Q: The target is the nitrogen fixation protein FixH from Lysobacter: MKSDTTAMRGRAHALGWVLAAATFAAAGAAFAQAHDEAFFKRDIAYFQQRSALSVHARLLGAQAVADHHGSDGRLGYRTFRIRARALETFKGDPPGEFDFEVTQEQPSRPPDGGDYILNLSRTPDGRWYLTDDSVGWIRATPGLLAHARTLKR

The starting design is an 88-residue minibinder: DDDRDFFERILRFFRRLADSDDDDEYRPIRRRQQDRDDDPEYVEYLQFKIEFLEYLLEYNPPPREYPEQRRRMERLLARLRAKLARLQ

Folding the sequences together gives this model.
């Protein structure tokens, strides 16, 4: 038994959710922020363990590098190379600036900046990519950063 | 506006989670989702996400201005429950 929070899965966990929701119902913005953090903390915990690199980074720019078409000729996905500056490392040893790839369903616009928690994996030829293309990059908030710091490798 | 965007993000995530075993001819798949069937913590992770979706449907459902969001959430919940049953 590694964590007692897992053993409290159904009843206590669900009750905690209900009480927290009721407390924050009248404070929409605060409720939304608390809700997002609870949701994403689990993703950070799960994917940090399964990634080679976990980092708080500033996104510096994006460049489209590949288009992917289906058999019907329609553009389905586009791969972007994202430049990032490492601000704080939770796992791994990144250079100060690095590139990573994300493949996004079209149409889409990659983020043009901002701070993210990134959970990255490495191809055999040494390129970085998001371990999960949905939650492998999560907008950094103080609460999520604090959570990522508490997770030991 | 912010609520709509939140639920669209949630729906996108849960669609991807439900579709993780499917081939998508448009996607240049670098990573295979089958590795998650061998991960002992994946069942707990999936259970948590299912509970989160159930909570949203009960206590913080999508705004009534966007009724298809609720229907999509319900369909995704059914798919995720079936996925969990196959892993158990």
């Amino acid at each position: 038994m590694k964590s007692d929070t897992t053993a409290m899965r159904g009843r206590a966990h669900a009750l905690g959710w209900v009480l927290a929701a009721a407390t924050f119902a009248a404070a929409g913005a605060a409720f939304a922020q608390a809700h997002d953090e609870a949701f994403f903390k689990r993703d950070i915990a799960y994917f940090q363990q399964r990634s080679a690199l976990s980092v708080h980074a500033r996104l510096l720019g994006a460049q489209a590098v590949a288009d992917h078409h289906g058999s019907d000729g329609r553009l389905g996905y586009r791969t972007f190379r994202i430049r990032a500056r490492a601000l704080e490392t939770f796992k791994g040893d990144p250079p100060g600036e690095f590139d990573f790839e994300v493949t996004q369903e079209q149409p889409s616009r990659p983020p043009d900046g901002g701070d993210y928690i990134l959970n990255l994996s490495r191809t055999p030829d040494g390129r970085w990519y998001l371990t999960d293309d949905s939650v492998g990059w999560i907008r950094a908030t103080p609460g999520l950063l604090a959570h990522a710091r508490t997770l030991k490798r | 506006d912010d609520d709509r965007d939140f639920f669209e993000r949630i729906l996108r995530f849960f669609r991807r989670l439900a579709d993780s075993d499917d081939d998508d001819e448009y996607r240049p798949i670098r990573r295979r989702q089958q590795d998650r069937d061998d991960d002992p913590e994946y069942v707990e992770y999936l259970q948590f996400k299912i509970e989160f979706l159930e909570y949203l449907l009960e206590y913080n459902p999508p705004p009534r201005e966007y009724p298809e969001q609720r229907r999509r959430m319900e369909r995704l919940l059914a798919r995720l429950r079936a996925k969990l049953a196959r892993l158990q």

How does it sit?

A: Its first and third helices meet a helical face of the target around Phe39, Asp43 and Tyr46. The stretch between them reaches toward target Tyr77 and Asp132. All structures and outcomes here are computed, with no experimental measurement behind them.

Q: Call the best design so far the reference. Would Tyr26Phe with Tyr45Arg leave it better or worse at binding the target?

A: Far worse, by prediction. Binder Tyr26, in a loop, hydrogen-bonds to target Asp72, while binder Tyr45, on helix 3, bonds to target Asp43 and lies against Arg42 and Tyr46. Both hydroxyls disappear, but the candidate cannot be placed reliably, and neither mutation can be singled out.

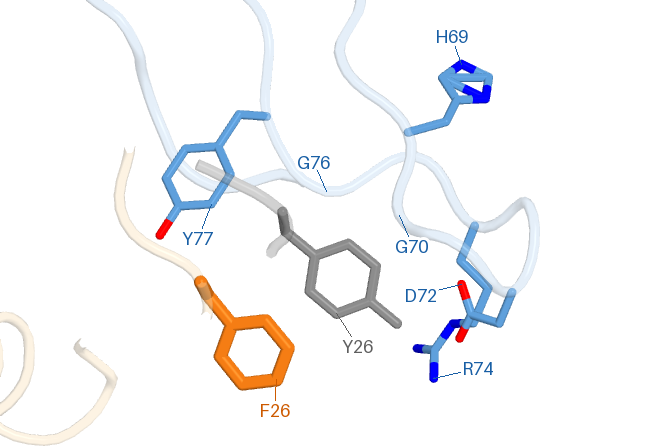
Tyr26Phe overlaid on the earlier pose near target Asp72 and Tyr77, with the old side chain gray, the new one orange and target residues blue. Dashes in these pictures mark polar contacts in a single prediction; the description keeps to bonds found in a majority of the models.

Q: Is Tyr45Trp better than the reference, worse or the same?

A: Worse, as modelled. Tryptophan keeps the hydrogen bond to target Asp43 and the contact with Tyr46, but trades Arg42 for Phe47. The larger ring may fit less comfortably, despite some new contacts elsewhere.

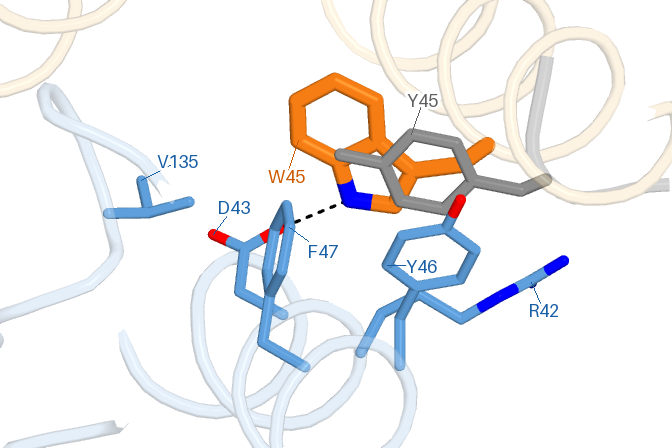
Tyr45Trp among target Arg42, Asp43, Tyr46 and Phe47.

Q: Does Glu44His leave binding increased, decreased or unchanged?

A: Predicted binding is decreased. Either side chain on helix 3 only grazes target Arg42, though removing a negative charge near that arginine may cost some attraction. Binder Arg36 also loses its contact with target Phe47.

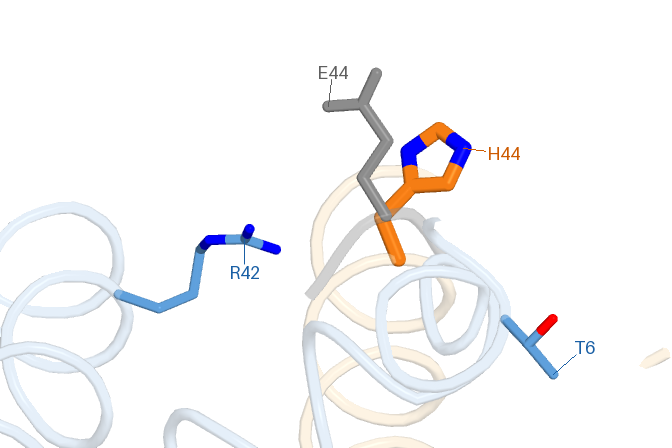
Glu44His with target Thr6 and Arg42.

Q: Would Phe14Asn with Pro28Phe help or hurt?

A: The pair is predicted to hurt greatly. Binder Phe14, on helix 1, rests against target Phe39, and the loop proline against target His68, Tyr77 and Thr103. No dependable pose emerges for the candidate. Lost aromatic packing or a bulkier, less constrained loop could be responsible.

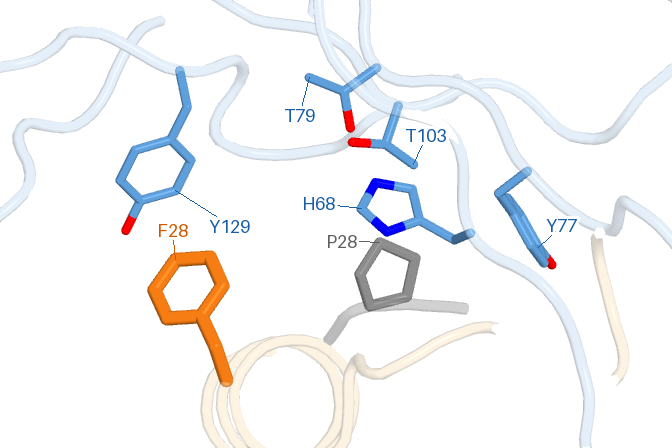
Pro28Phe overlaid on the earlier pose near target His68, Tyr77 and Thr103.

Q: How does Phe13Tyr with Lys49Leu compare with the reference?

A: It is computed to be far worse. In the reference, helix 1's Phe13 touches target Phe39 and Val135. Helix 3's Lys49 forms a salt bridge with target Asp43 and a hydrogen bond to the Phe39 backbone. Leucine can make neither, and tyrosine brings a hydroxyl to a greasy patch, but the candidate's placement is uncertain and either could matter.

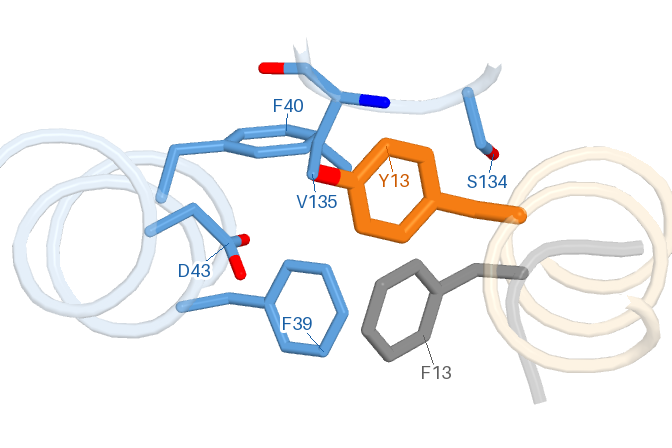
Phe13Tyr overlaid on the earlier pose near target Phe39, Phe40 and Val135.

Q: How would you classify the effect of Phe13Ile with Arg32His?

A: Predicted binding is increased, and this candidate becomes the reference. Binder Ile13 keeps target Phe39 and Val135 and adds Phe40, suggesting that a branched hydrophobic side chain suits the patch. On helix 2, Arg32 has no stable partner, and histidine only brushes target Thr131 and Asp133. Both mutations carry forward, their contributions unseparated.

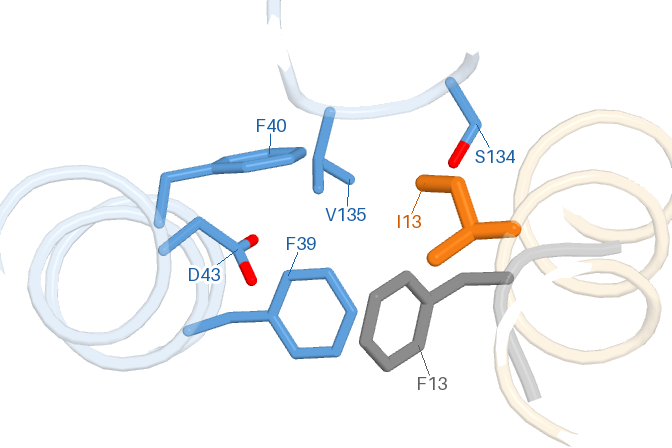
Phe13Ile beside target Phe39, Phe40 and Val135.

Q: Would the binder fare worse or better with Arg15Asn?

A: Worse, in the prediction. The arginine on helix 1 forms a salt bridge with target Glu105, which short, neutral asparagine cannot replace. A new bridge from binder Glu51 to target Arg11 apparently does not compensate.

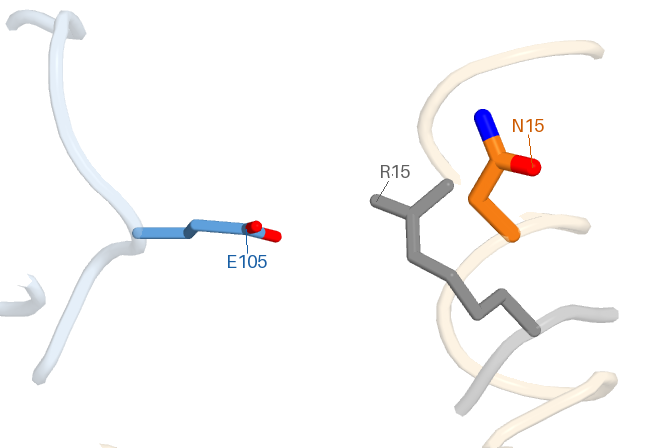
Arg15Asn with target Glu105.

Q: Is Arg12Asn better, worse or the same?

A: About the same, as modelled, so the reference stands. Neither residue at this helix 1 position holds on to the target. Nearby contacts rearrange, with binder Ile13 exchanging target Val135 for Gly136, to little net effect.

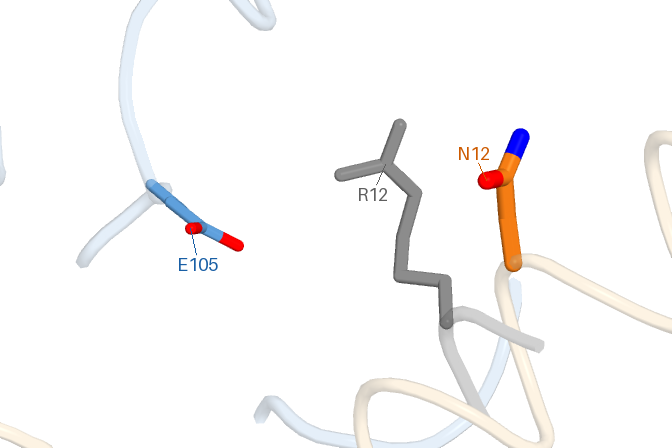
Arg12Asn with target Glu105.

Q: Does Ile13Glu raise binding, lower it or leave it unchanged?

A: It lowers predicted binding sharply. The isoleucine nestles among target Phe39, Phe40 and Val135, whereas the glutamate candidate finds no convincing placement. Burying a charge among those hydrophobic groups is probably costly.

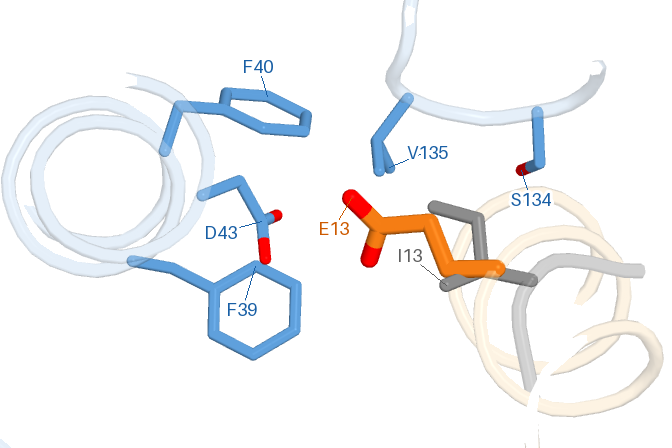
Ile13Glu near target Phe39, Phe40, Asp43 and Val135.

Q: Would Asp39Glu with Glu41Asp make a better or worse binder?

A: A far worse one, by prediction. These acids, around the start of helix 3, pair with target Arg50 before and after. However, binder position 39 loses its hydrogen bond and packing with target Tyr46, which binder Asp41 now touches, and binder Ile13 loses target Phe40. Side-chain length seems to matter even with charge preserved.

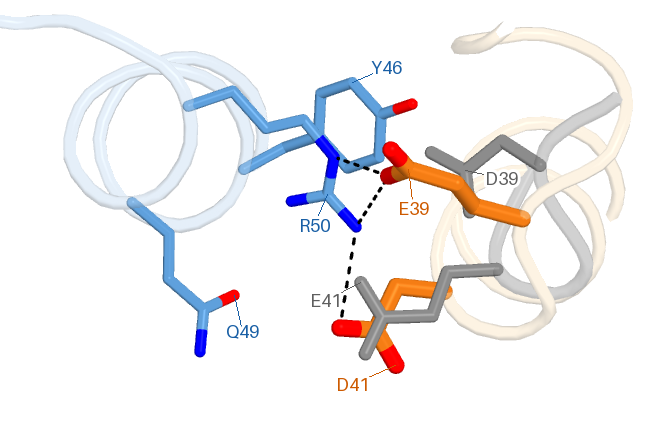
Asp39Glu and Glu41Asp beside target Tyr46, Gln49 and Arg50.

Q: Where does Ile10His stand against the reference?

A: It is predicted to be better and becomes the new reference. Binder Ile10, on helix 1, has no lasting contact in the outgoing reference. Histidine hydrogen-bonds to target Asp36 and leans on Phe39, so its polar ring plausibly suits the border between an acid and an aromatic. Binder Tyr55 also gains target Leu19 and His35.

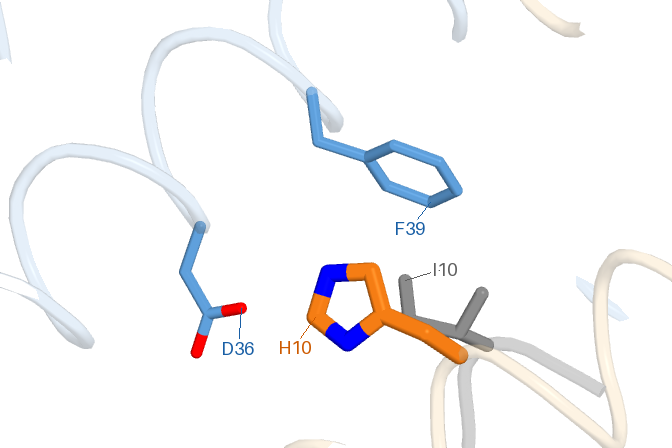
Ile10His with target Asp36 and Phe39.

Q: Is binding increased, decreased or unchanged with Pro28Lys?

A: Greatly decreased, as computed. In this reference the proline has no persistent target contact, and the lysine candidate has no reliable pose, so contacts do not explain the result. Proline's rigidity may help shape the loop.

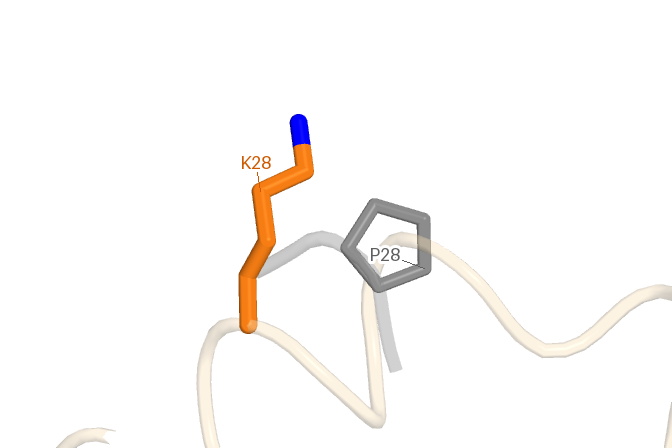
Pro28Lys overlaid on the earlier pose, with no target residue close enough to draw.

Q: Would Asp3Ile weaken binding or strengthen it?

A: It is expected to strengthen it, and joins the reference. Near the tip of helix 1, aspartate has no regular partner, while isoleucine settles against target Gly28. Binder Asp2 also gains target Gly28 and Ala29, hydrogen-bonding to the latter's backbone. A nonpolar side chain may help seat this end of the helix.

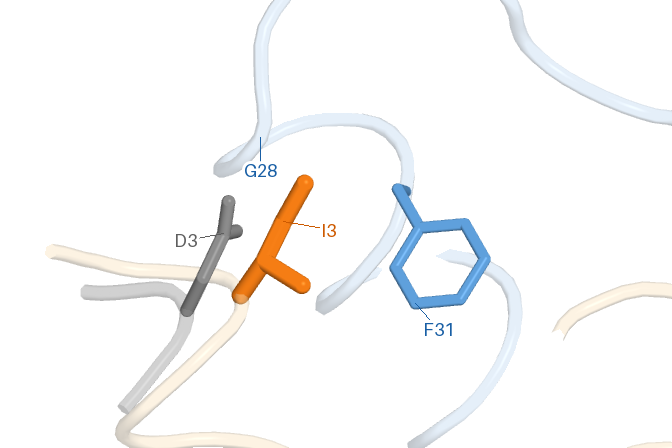
Asp3Ile beside target Gly28 and Phe31.

Q: Is Tyr26Asn better than that reference, worse or the same?

A: About the same, by prediction, and it is not kept. The tyrosine rests on target Tyr77, while asparagine only skims Ser71 and Tyr77. Binder Pro28 picks up target Tyr77, perhaps offsetting the loss.

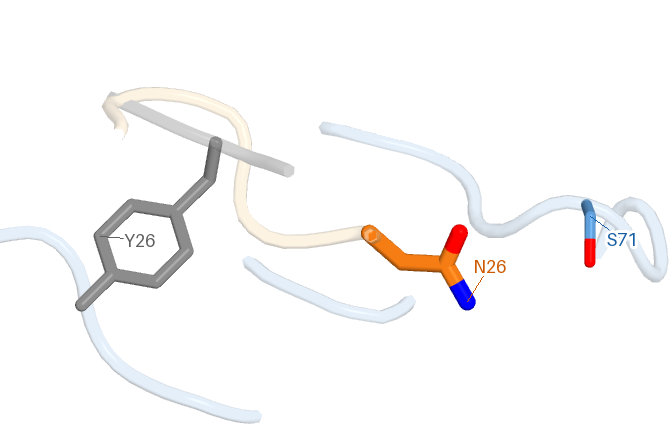
Tyr26Asn near target Ser71, with the old binder overlaid on the new pose.

Q: What is the effect of Tyr45Gln on binding?

A: A large predicted decrease. The tyrosine hydrogen-bonds to target Asp43 and packs against Tyr46, and with glutamine in its place no trustworthy pose emerges. Glutamine can also form hydrogen bonds, so the ring's shape and reach probably matter.

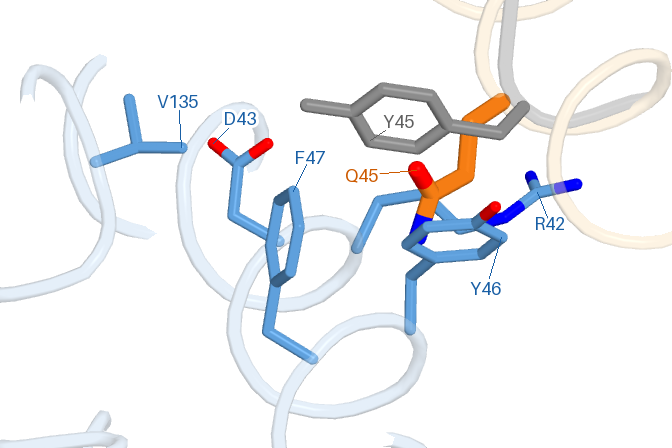
Tyr45Gln overlaid on the earlier pose near target Asp43 and Tyr46.

Q: Would Tyr26Trp tighten the binder's hold on the target or loosen it?

A: Neither, as modelled, and the reference stays. Tryptophan extends the contact from target Tyr77 to His68, His69, Gly70 and Gly76. Since asparagine fares similarly, packing at this loop position appears to add little.

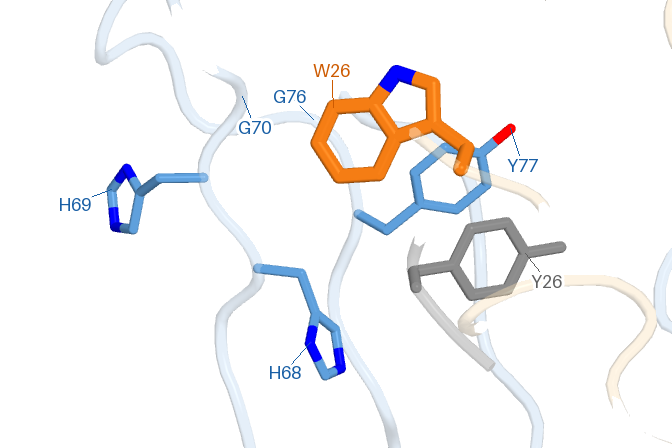
Tyr26Trp near target His68, Gly70 and Tyr77, with the old binder overlaid on the new pose.

Q: How does Arg9Tyr compare?

A: Far worse, in the prediction. Helix 1 gives up a salt bridge to target Asp36 for a ring contact with Phe40. The binder shifts, and its Phe6 also loses target Asp36. The charge pair may help keep the helix in register.

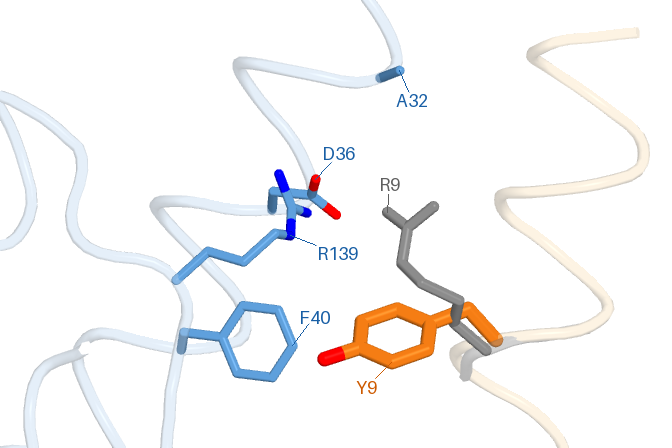
Arg9Tyr with target Asp36 and Phe40.

Q: Does Arg16Met with Tyr26Asn increase binding, decrease it or leave it unchanged?

A: Predicted binding decreases greatly. Helix 1's Arg16 touches target Ser134, and methionine adds Phe40 and Val135, while binder position 26 moves from target Tyr77 to Gly70. The pose shifts, and binder Asp2 loses target Gly28 and Ala29. Tyr26Asn alone changes little, which suggests that the methionine, or the combination, pulls the binder out of place.

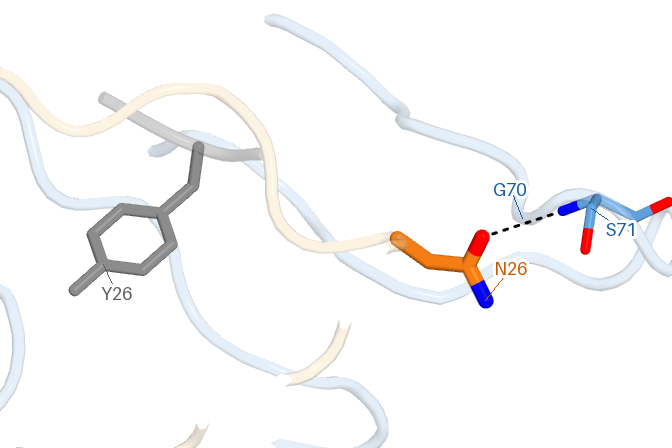
Tyr26Asn near target Gly70 and Ser71, with the old binder overlaid on the new pose.

Q: Which design is best overall?

A: The one carrying Asp3Ile, Ile10His, Phe13Ile and Arg32His. It is predicted to bind far better than the start, with a confidently modelled interface.

Its sequence is: DDIRDFFERHLRIFRRLADSDDDDEYRPIRRHQQDRDDDPEYVEYLQFKIEFLEYLLEYNPPPREYPEQRRRMERLLARLRAKLARLQ

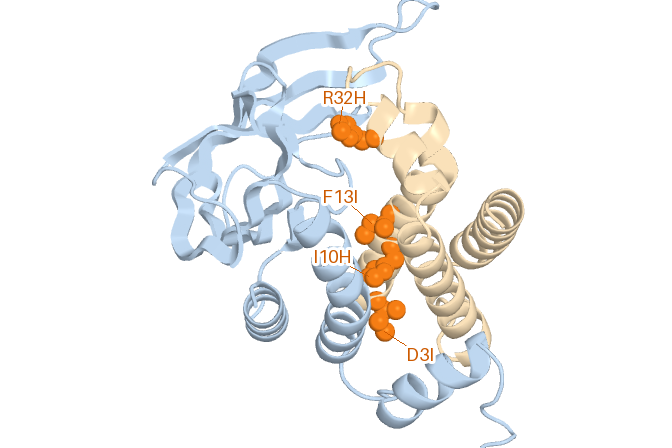
The whole final complex, with the target pale blue, the binder pale orange and side chains that differ from the start as orange spheres.

Q: What does this target want from a binder?

A: The predictions favor hydrophobic cover for target Phe39, supplied by binder Ile13, Phe14 and Phe52, with well-placed polar groups around it. Binder Arg9 and His10 engage target Asp36, binder Tyr45 and Lys49 engage target Asp43, and binder Arg15 pairs with target Glu105. The predictions also favor binder Asp39 and Glu41 opposite target Arg50, a nonpolar residue at binder position 3 and proline at 28. Binder positions 12 and 26 tolerate the single mutations tried.

The predictions argue against an acid at binder position 13, histidine at 44, replacing Tyr45, removing the salt bridges at 9 or 15, or swapping the acids at 39 and 41. Extra contacts alone do not promise better predicted binding, particularly when the binder shifts to make them.